# Editing a nanobody against a Ceraceosorus START domain protein

The target was the coenzyme Q-binding protein COQ10 START domain-containing protein from Ceraceosorus.

Target sequence: MTIAAPFRDLTATPNQPLSRVVFTSGTRVRIAAPREVVWRVITALDEYAEWNSTMRSFELDGAEAAPLREGAKGKMKWDDGSGKPMEVPELITKLADDAIQSTLAWQGLLLPSWLGIAERVQTVSTLPEEGAAACMVTNWESMSGPFAWIGYYLLGLQSKLDQGNATYCHDLKSRCEEVWGRERVV

Starting nanobody, numbered sequentially rather than by an antibody scheme: QVQLQQSGGGLVQAGGSLRLSCAASGRTDDIDVMGWFRQAPGKEREFVGGINVESGPITYADSVRGRFTISRDDAKATVYLQMNSLKPEDTAVYYCATLSFTFLSGAFPVIIIWGQGTQVTVSS

Modelled complex:
């Protein structure tokens, strides 16, 4: 049983050791598709507008043809339909694809690190009992610094992120299972 | 656009009190939080406390909790920092700031406007 649910246990990210994390918002979801299909959807950041309710695209700084890589900087385009679209500078802090787990992480660069760090991590992990039939995506965002404190205590930011992360994981699951359904038929 | 005007501050003996004011003008209807920060010589700017201007919750940094109080006057769009039981360690330039959130997922999507800063000096 792999029902998607939020979790709030403090969790480290590539640039945030556990001791600095003020709060975490995470969600796990089982996706009925091979890990390779899910990883392809997650890393196709330029196609997010086709399925993702809020993140529209990630545009690398500099040469447009450069591949996504750890250490890359770019701008994430956000538009949730509220009339307030924005671009957020982001740094790819982890990009790894090994036999049992794939990881993509990025950190917002809108603020100096002494005011706050927000870093999102997505992992796609094998499920031993499922083989190639399904995998687990764990998506979490951990925040540190005084703006994390402000967001947590004054703005209810953890609950808002929980809602957004649940929506993201639902959209991702739907997209991946749709893609796999088309590819399986061939 | 939002503009912030700070007042108050100055020199005070340890154990004394001061009150800082921060008046917001211009387009203030999108402000979510008004907060106080401080920067001591040679140190990074640090959070002192803040208030959600819509719903009212207030929080403080541990170093000032119980000694400093944030209040506001909605009619004047002004936030105050009452500083009691002042210590030499409280010596710093104090900044007020507004925070306006536009998106919350995947980043710190916040616009911050700083006040001009007010010197507070606490002599021993």

All structures and binding effects described here, however plausible, were computed rather than measured.

## Trial 1: G50→K and S105→A

With G50→K in CDR2 and S105→A in CDR3, predicted binding was far weaker, and the starting design was kept. The variant could not be placed reliably on the target. Alanine cannot make serine's hydrogen bond to target R120, and lysine may have crowded the space near target L154, but neither edit was tested alone.

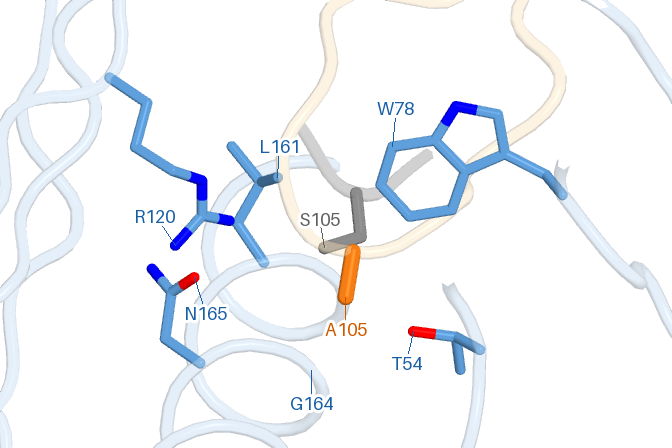
S105→A, with the old side chain gray, the new one orange and target residues, including T54, W78 and R120, blue. In every panel, a dashed line is a polar contact in that particular model; the discussion ignores those that don't recur across predictions.

## Trial 2: S105→G

S105→G scored above the starting design and was carried forward. The hydrogen bond to target R120 disappeared, leaving glycine in light contact with target T54, W78 and G164. Elsewhere, binder F101 gained target F147, while binder F37 and L99 lost it. The serine's bond was evidently dispensable, and glycine's flexibility may have let CDR3 settle differently.

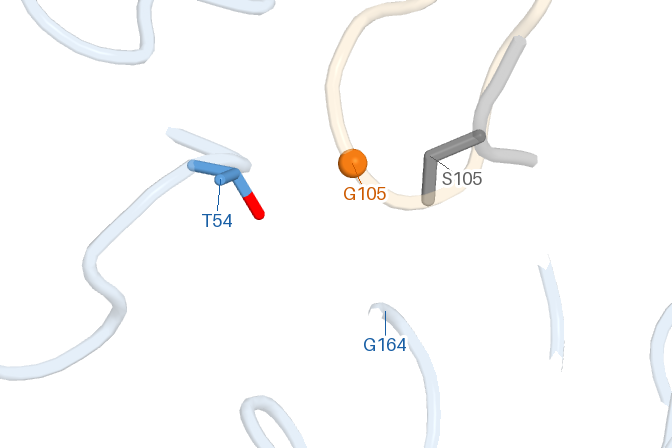
S105→G near target T54 and G164, with the old binder laid onto the new pose.

## Trial 3: F103→M

The CDR3 edit F103→M was expected to hurt and was set aside. Phenylalanine lay against the target's helical residues L157 and K160. Methionine kept both and added target L161, which binder F108 lost. The flat, rigid ring may have suited this version of the loop better than a flexible chain.

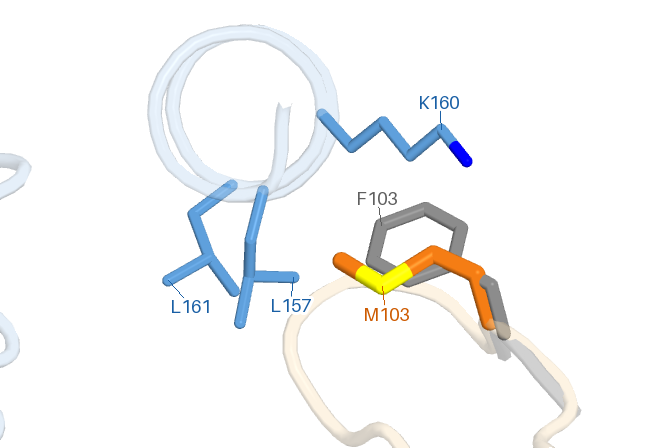
F103→M beside target L157, K160 and L161.

## Trial 4: I51→Y, F103→Q and A107→Y

Together, I51→Y, F103→Q and A107→Y scored far below the best design so far and were discarded. No dependable structure of the complex emerged. Tyrosine may have been too large where binder A107 met target W78, and glutamine too polar beside target L157. Binder I51, in CDR2, had only grazed target L154. The individual effects could not be separated.

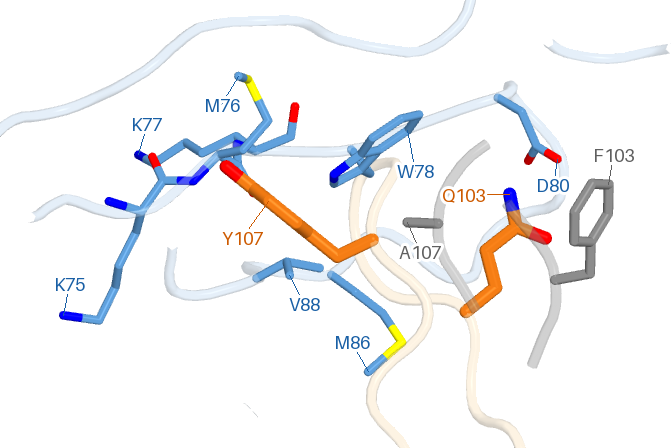
A107→Y and F103→Q laid onto the earlier design's pose, with target residues including W78, D80, M86 and V88.

## Trial 5: I58→V, T59→V and L104→I

Predicted binding was about the same after I58→V, T59→V and L104→I, so none was kept. In CDR2, position 58 stayed at the fringe of target L154, and V59 met target Y153 and L154 as the similarly shaped threonine had. In CDR3, I104 retained target W78 and M86 and added D80. These conservative replacements largely preserved the packing.

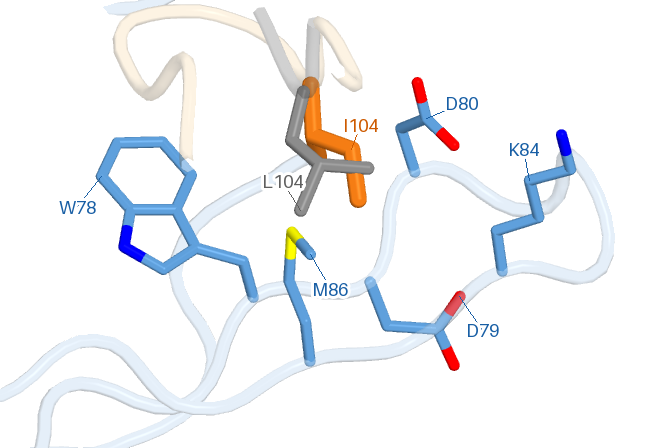
L104→I among target W78, D79, D80, K84 and M86.

## Trial 6: F103→L

F103→L weakened predicted binding, and phenylalanine stayed. Leucine held on to target K160 but exchanged target L157 for L161. As with methionine, hydrophobic character alone seemed insufficient to replace the ring in this loop.

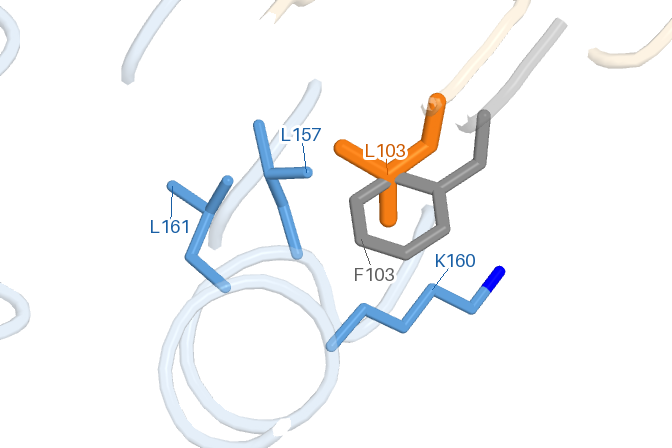
F103→L beside target L157, K160 and L161.

## Trial 7: T59→V, F108→L and V110→L

The combination of T59→V, F108→L and V110→L was expected to hurt and was dropped. Binder F108 had spanned a hydrophobic patch formed by target M143, F147, L157 and L161, of which leucine reached only F147 and L157. Binder positions 59 and 110 kept their partners. Poorer filling of that patch was thus a plausible cause, although no variant isolated it.

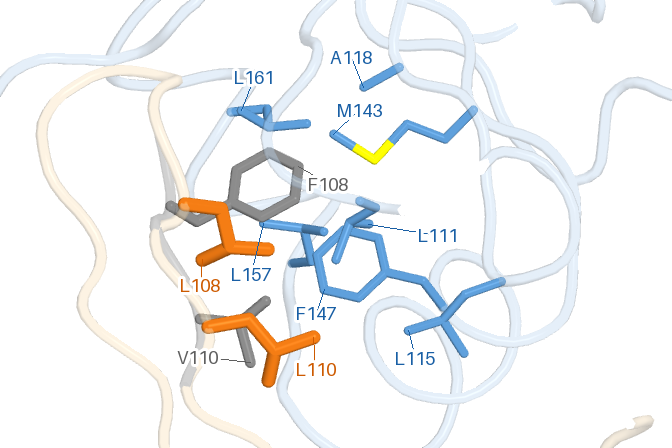
F108→L and V110→L with target residues including L111, M143, F147, L157 and L161.

## Trial 8: T102→N, L104→V and P109→D

Predicted binding was stronger with T102→N, L104→V and P109→D, and all three CDR3 edits were carried forward. Asparagine met target K84 where threonine had met M86. Valine kept target W78 and M86 and added the loop residues D79 and D80. Aspartate only brushed target M86 and L110, on which proline had rested. A shorter side chain at 104 or the removal of proline's constraint may have reseated CDR3, but the gain could be assigned only to the set.

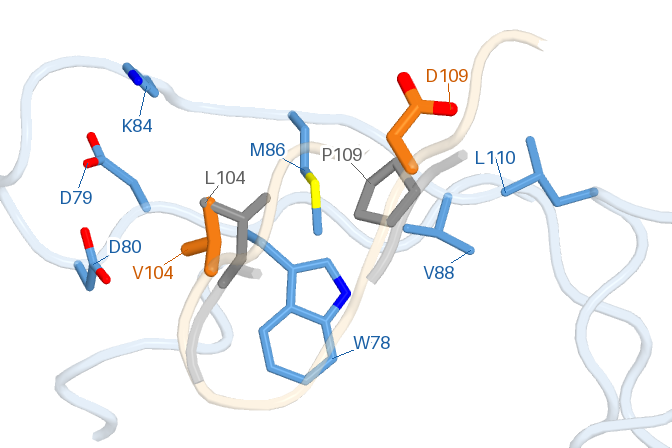
L104→V and P109→D with target residues including W78, D79, D80, M86 and L110.

## Trial 9: P57→L and N102→R

P57→L with N102→R scored about level with the best design so far, which was retained. In CDR2, leucine made firmer contact with target L154 than proline had. Arginine kept target K84, added M86 and hydrogen-bonded to the backbone of K84 and P85. The cost of ordering and desolvating a long, charged side chain may have offset those bonds.

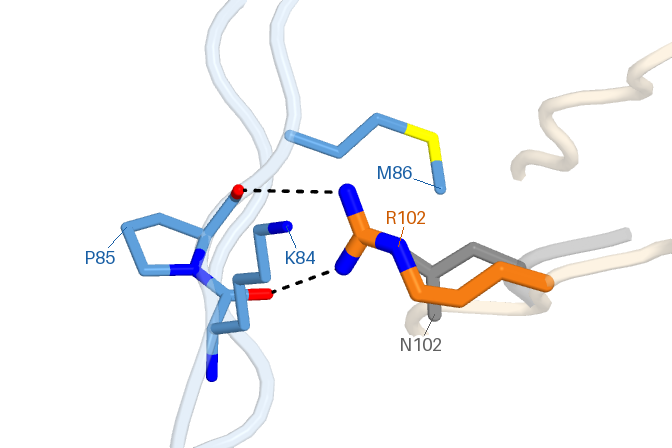
N102→R beside target K84, P85 and M86.

## Trial 10: I51→W and F101→L

The pair I51→W and F101→L scored below the best design so far and was rejected. In CDR3, leucine kept target L155 but lost F147. Tryptophan, like isoleucine, hardly reached target L154, yet binder T59 lost a hydrogen bond to target W149, and binder F47 lost target P146. The bulky tryptophan may have disturbed CDR2, so the decline could not be pinned on leucine.

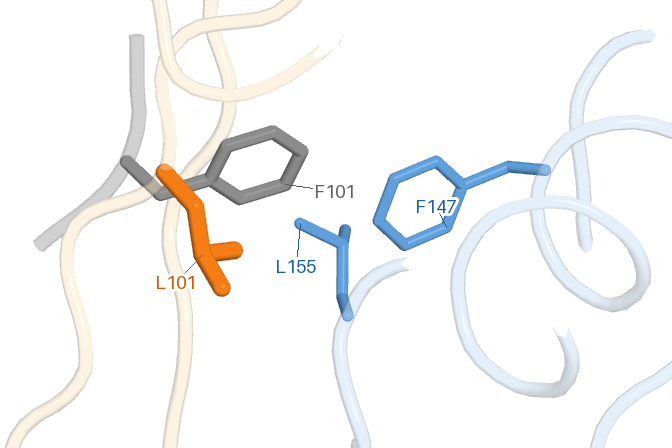
F101→L beside target F147 and L155.

## Trial 11: G106→T and D109→S

G106→T and D109→S were expected to make little difference and were not adopted. Glycine had skimmed target L161, whereas threonine pressed against L161 and G164 and hydrogen-bonded to target R120. Serine settled against target M86. Losses elsewhere, at target K84, L110 and W114, may have cancelled these gains.

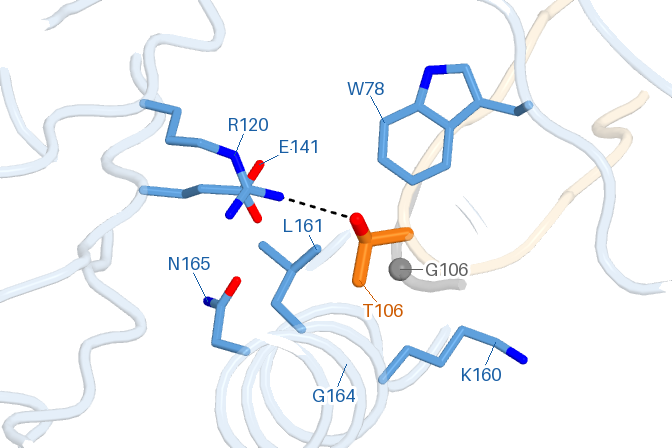
G106→T with target residues including R120, E141, L161 and G164.

## Trial 12: I51→R and N102→K

I51→R and N102→K left predicted binding essentially unchanged, and neither was kept. Position 51 remained at the margin of target L154. Lysine traded asparagine's contact with target K84 for M86 and a hydrogen bond to the backbone of P85. Again, a basic side chain bonding to this target loop brought no evident advantage.

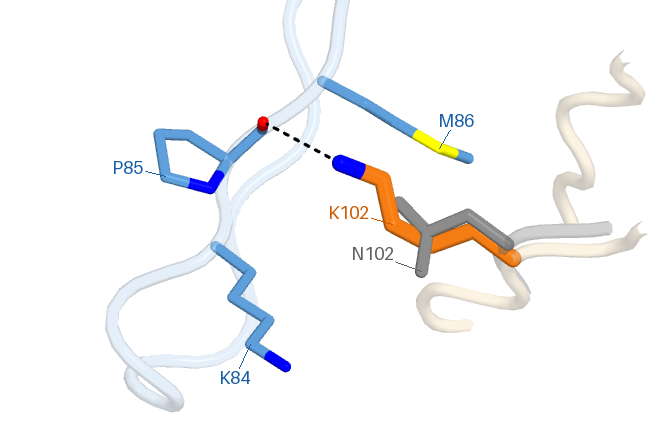
N102→K beside target K84, P85 and M86.

## Trial 13: F103→M

Made in the loop inherited from trial 8, F103→M scored about the same as the best design so far and was not retained. Methionine again added target L161 to L157 and K160, while binder F101 gained target L157 and binder F108 gained target A118. The contrast with trial 3 suggested that this edit's effect depended on its CDR3 neighbors.

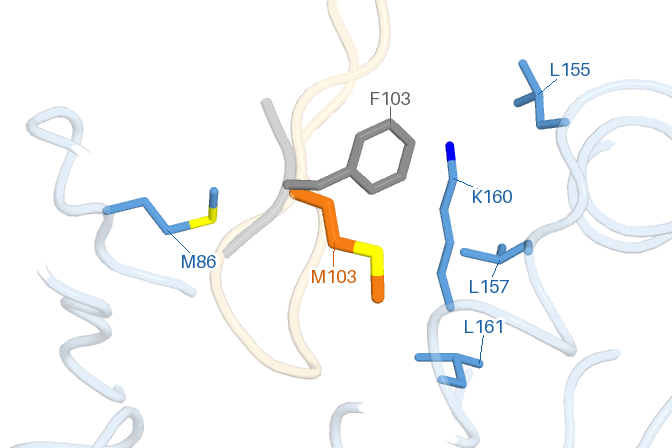
F103→M among target M86, L155, L157, K160 and L161.

## Trial 14: F101→G and I112→E

Predicted binding became far weaker with F101→G and I112→E, and both were discarded. Phenylalanine had covered target F147 and L155, whereas glycine made no lasting contact. Glutamate put a charge near target P112 and L115, at a nonpolar edge that isoleucine had lightly touched. Lost hydrophobic packing, a poorly placed charge or both could have been responsible.

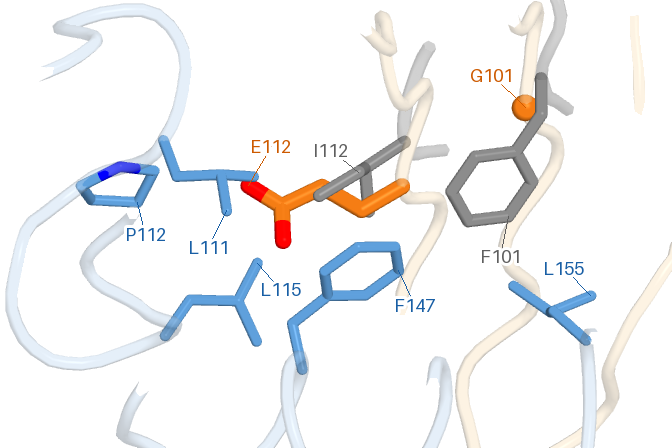
I112→E and F101→G with target L111, P112, L115, F147 and L155.

## Trial 15: V33→L and F101→M

Together, V33→L and F101→M were expected neither to help nor to hurt, so the best design so far stood. In CDR1, leucine kept target L154 and L155 but lost I150. Methionine preserved phenylalanine's contacts with target F147 and L155, suggesting that position 101 did not need an aromatic ring.

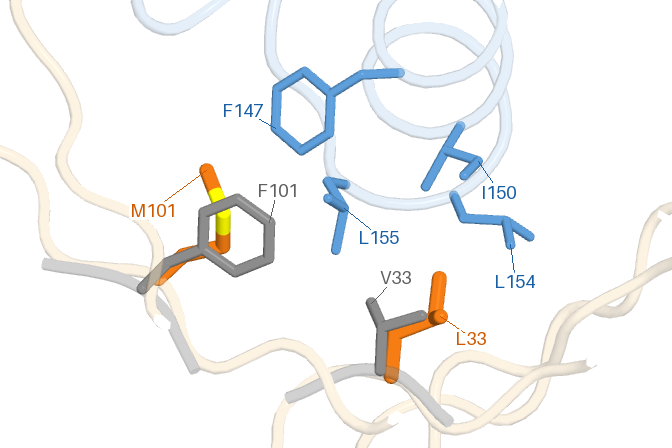
V33→L and F101→M with target F147, I150, L154 and L155.

## Trial 16: F103→M and A107→G

Pairing F103→M with A107→G strengthened predicted binding, and both were carried forward. Methionine once more added target L161. Glycine loosened alanine's contact with target W78, while the backbone of binder G106 gained a hydrogen bond to target R120. Because F103→M alone had been neutral in the same design, the comparison pointed to A107→G, at least alongside methionine. Added flexibility may have let the backbone turn toward the arginine.

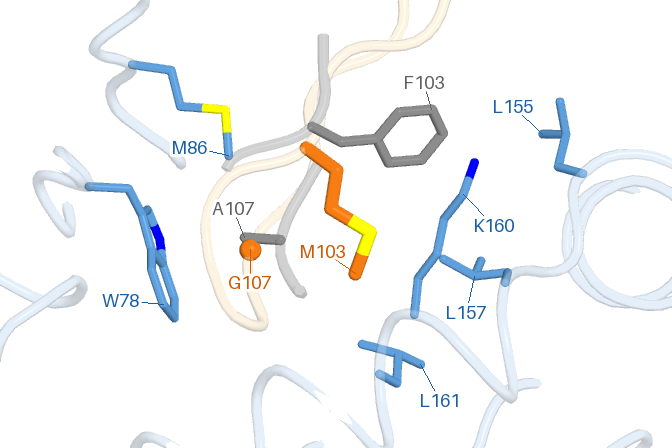
F103→M and A107→G with target residues including W78, M86, L157, K160 and L161.

## Trial 17: L99→I and F101→L

L99→I with F101→L scored above the best design so far, and both were kept. Isoleucine retained target I150 and leucine retained target L155, but each position lost F147, and 101 also lost L157. Meanwhile, binder D32 gained target L155 and binder F37 gained target I150. Packing may have been redistributed favorably, although the contacts did not clearly explain the gain. F101→L had fared differently beside I51→W and was never tried alone.

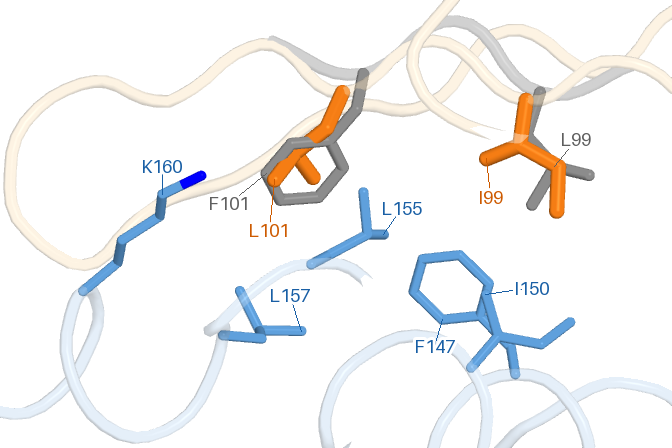
F101→L and L99→I with target F147, I150, L155, L157 and K160.

## The final design and what the target favors

Trial 17 gave the best design overall, with predicted binding far stronger than at the start and a confidently modelled interface. It carried L99→I, F101→L, T102→N, F103→M, L104→V, S105→G, A107→G and P109→D, all in CDR3.

Final sequence: QVQLQQSGGGLVQAGGSLRLSCAASGRTDDIDVMGWFRQAPGKEREFVGGINVESGPITYADSVRGRFTISRDDAKATVYLQMNSLKPEDTAVYYCATISLNMVGGGFDVIIIWGQGTQVTVSS

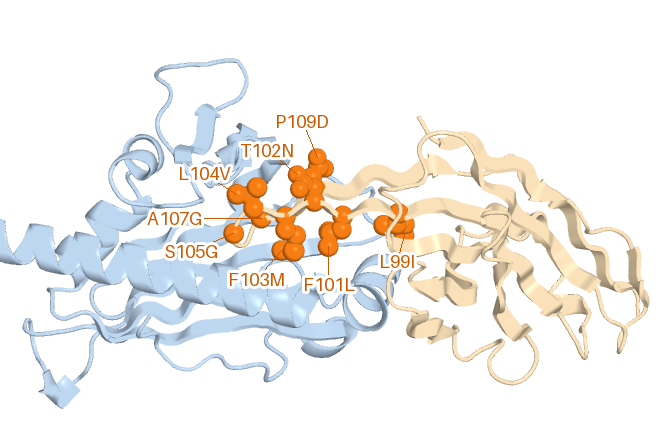
The whole final complex, with the target pale blue, the binder pale orange and side chains that differ from the start as orange spheres.

The predictions favored hydrophobic coverage of the target's helical surface from F147 to L161. Binder V33, F37, F47, I99 and L101 covered the patch around target I150 and L155. Binder M103 lay along target L157, K160 and L161, while aromatic F108 and smaller V110 shared target F147. On another part of the site, compact V104 fitted against target W78, D79, D80 and M86.

Hydrogen bonds complemented this packing, joining binder N52 to the backbone of target L154, binder T59 to target W149, and the backbone of binder G106 to target R120. Glycine was favored at binder positions 105 and 107, whereas extra bonds from basic side chains at 102 offered no evident benefit.

The predictions disfavored combinations that removed the side chain at binder position 101 while charging 112, shrank F108, or introduced lysine at 50 or large aromatics at 51 or 107, although none of those edits was isolated. At 103, they favored phenylalanine over leucine and methionine in the earlier loop, and accepted methionine only after neighboring residues had changed.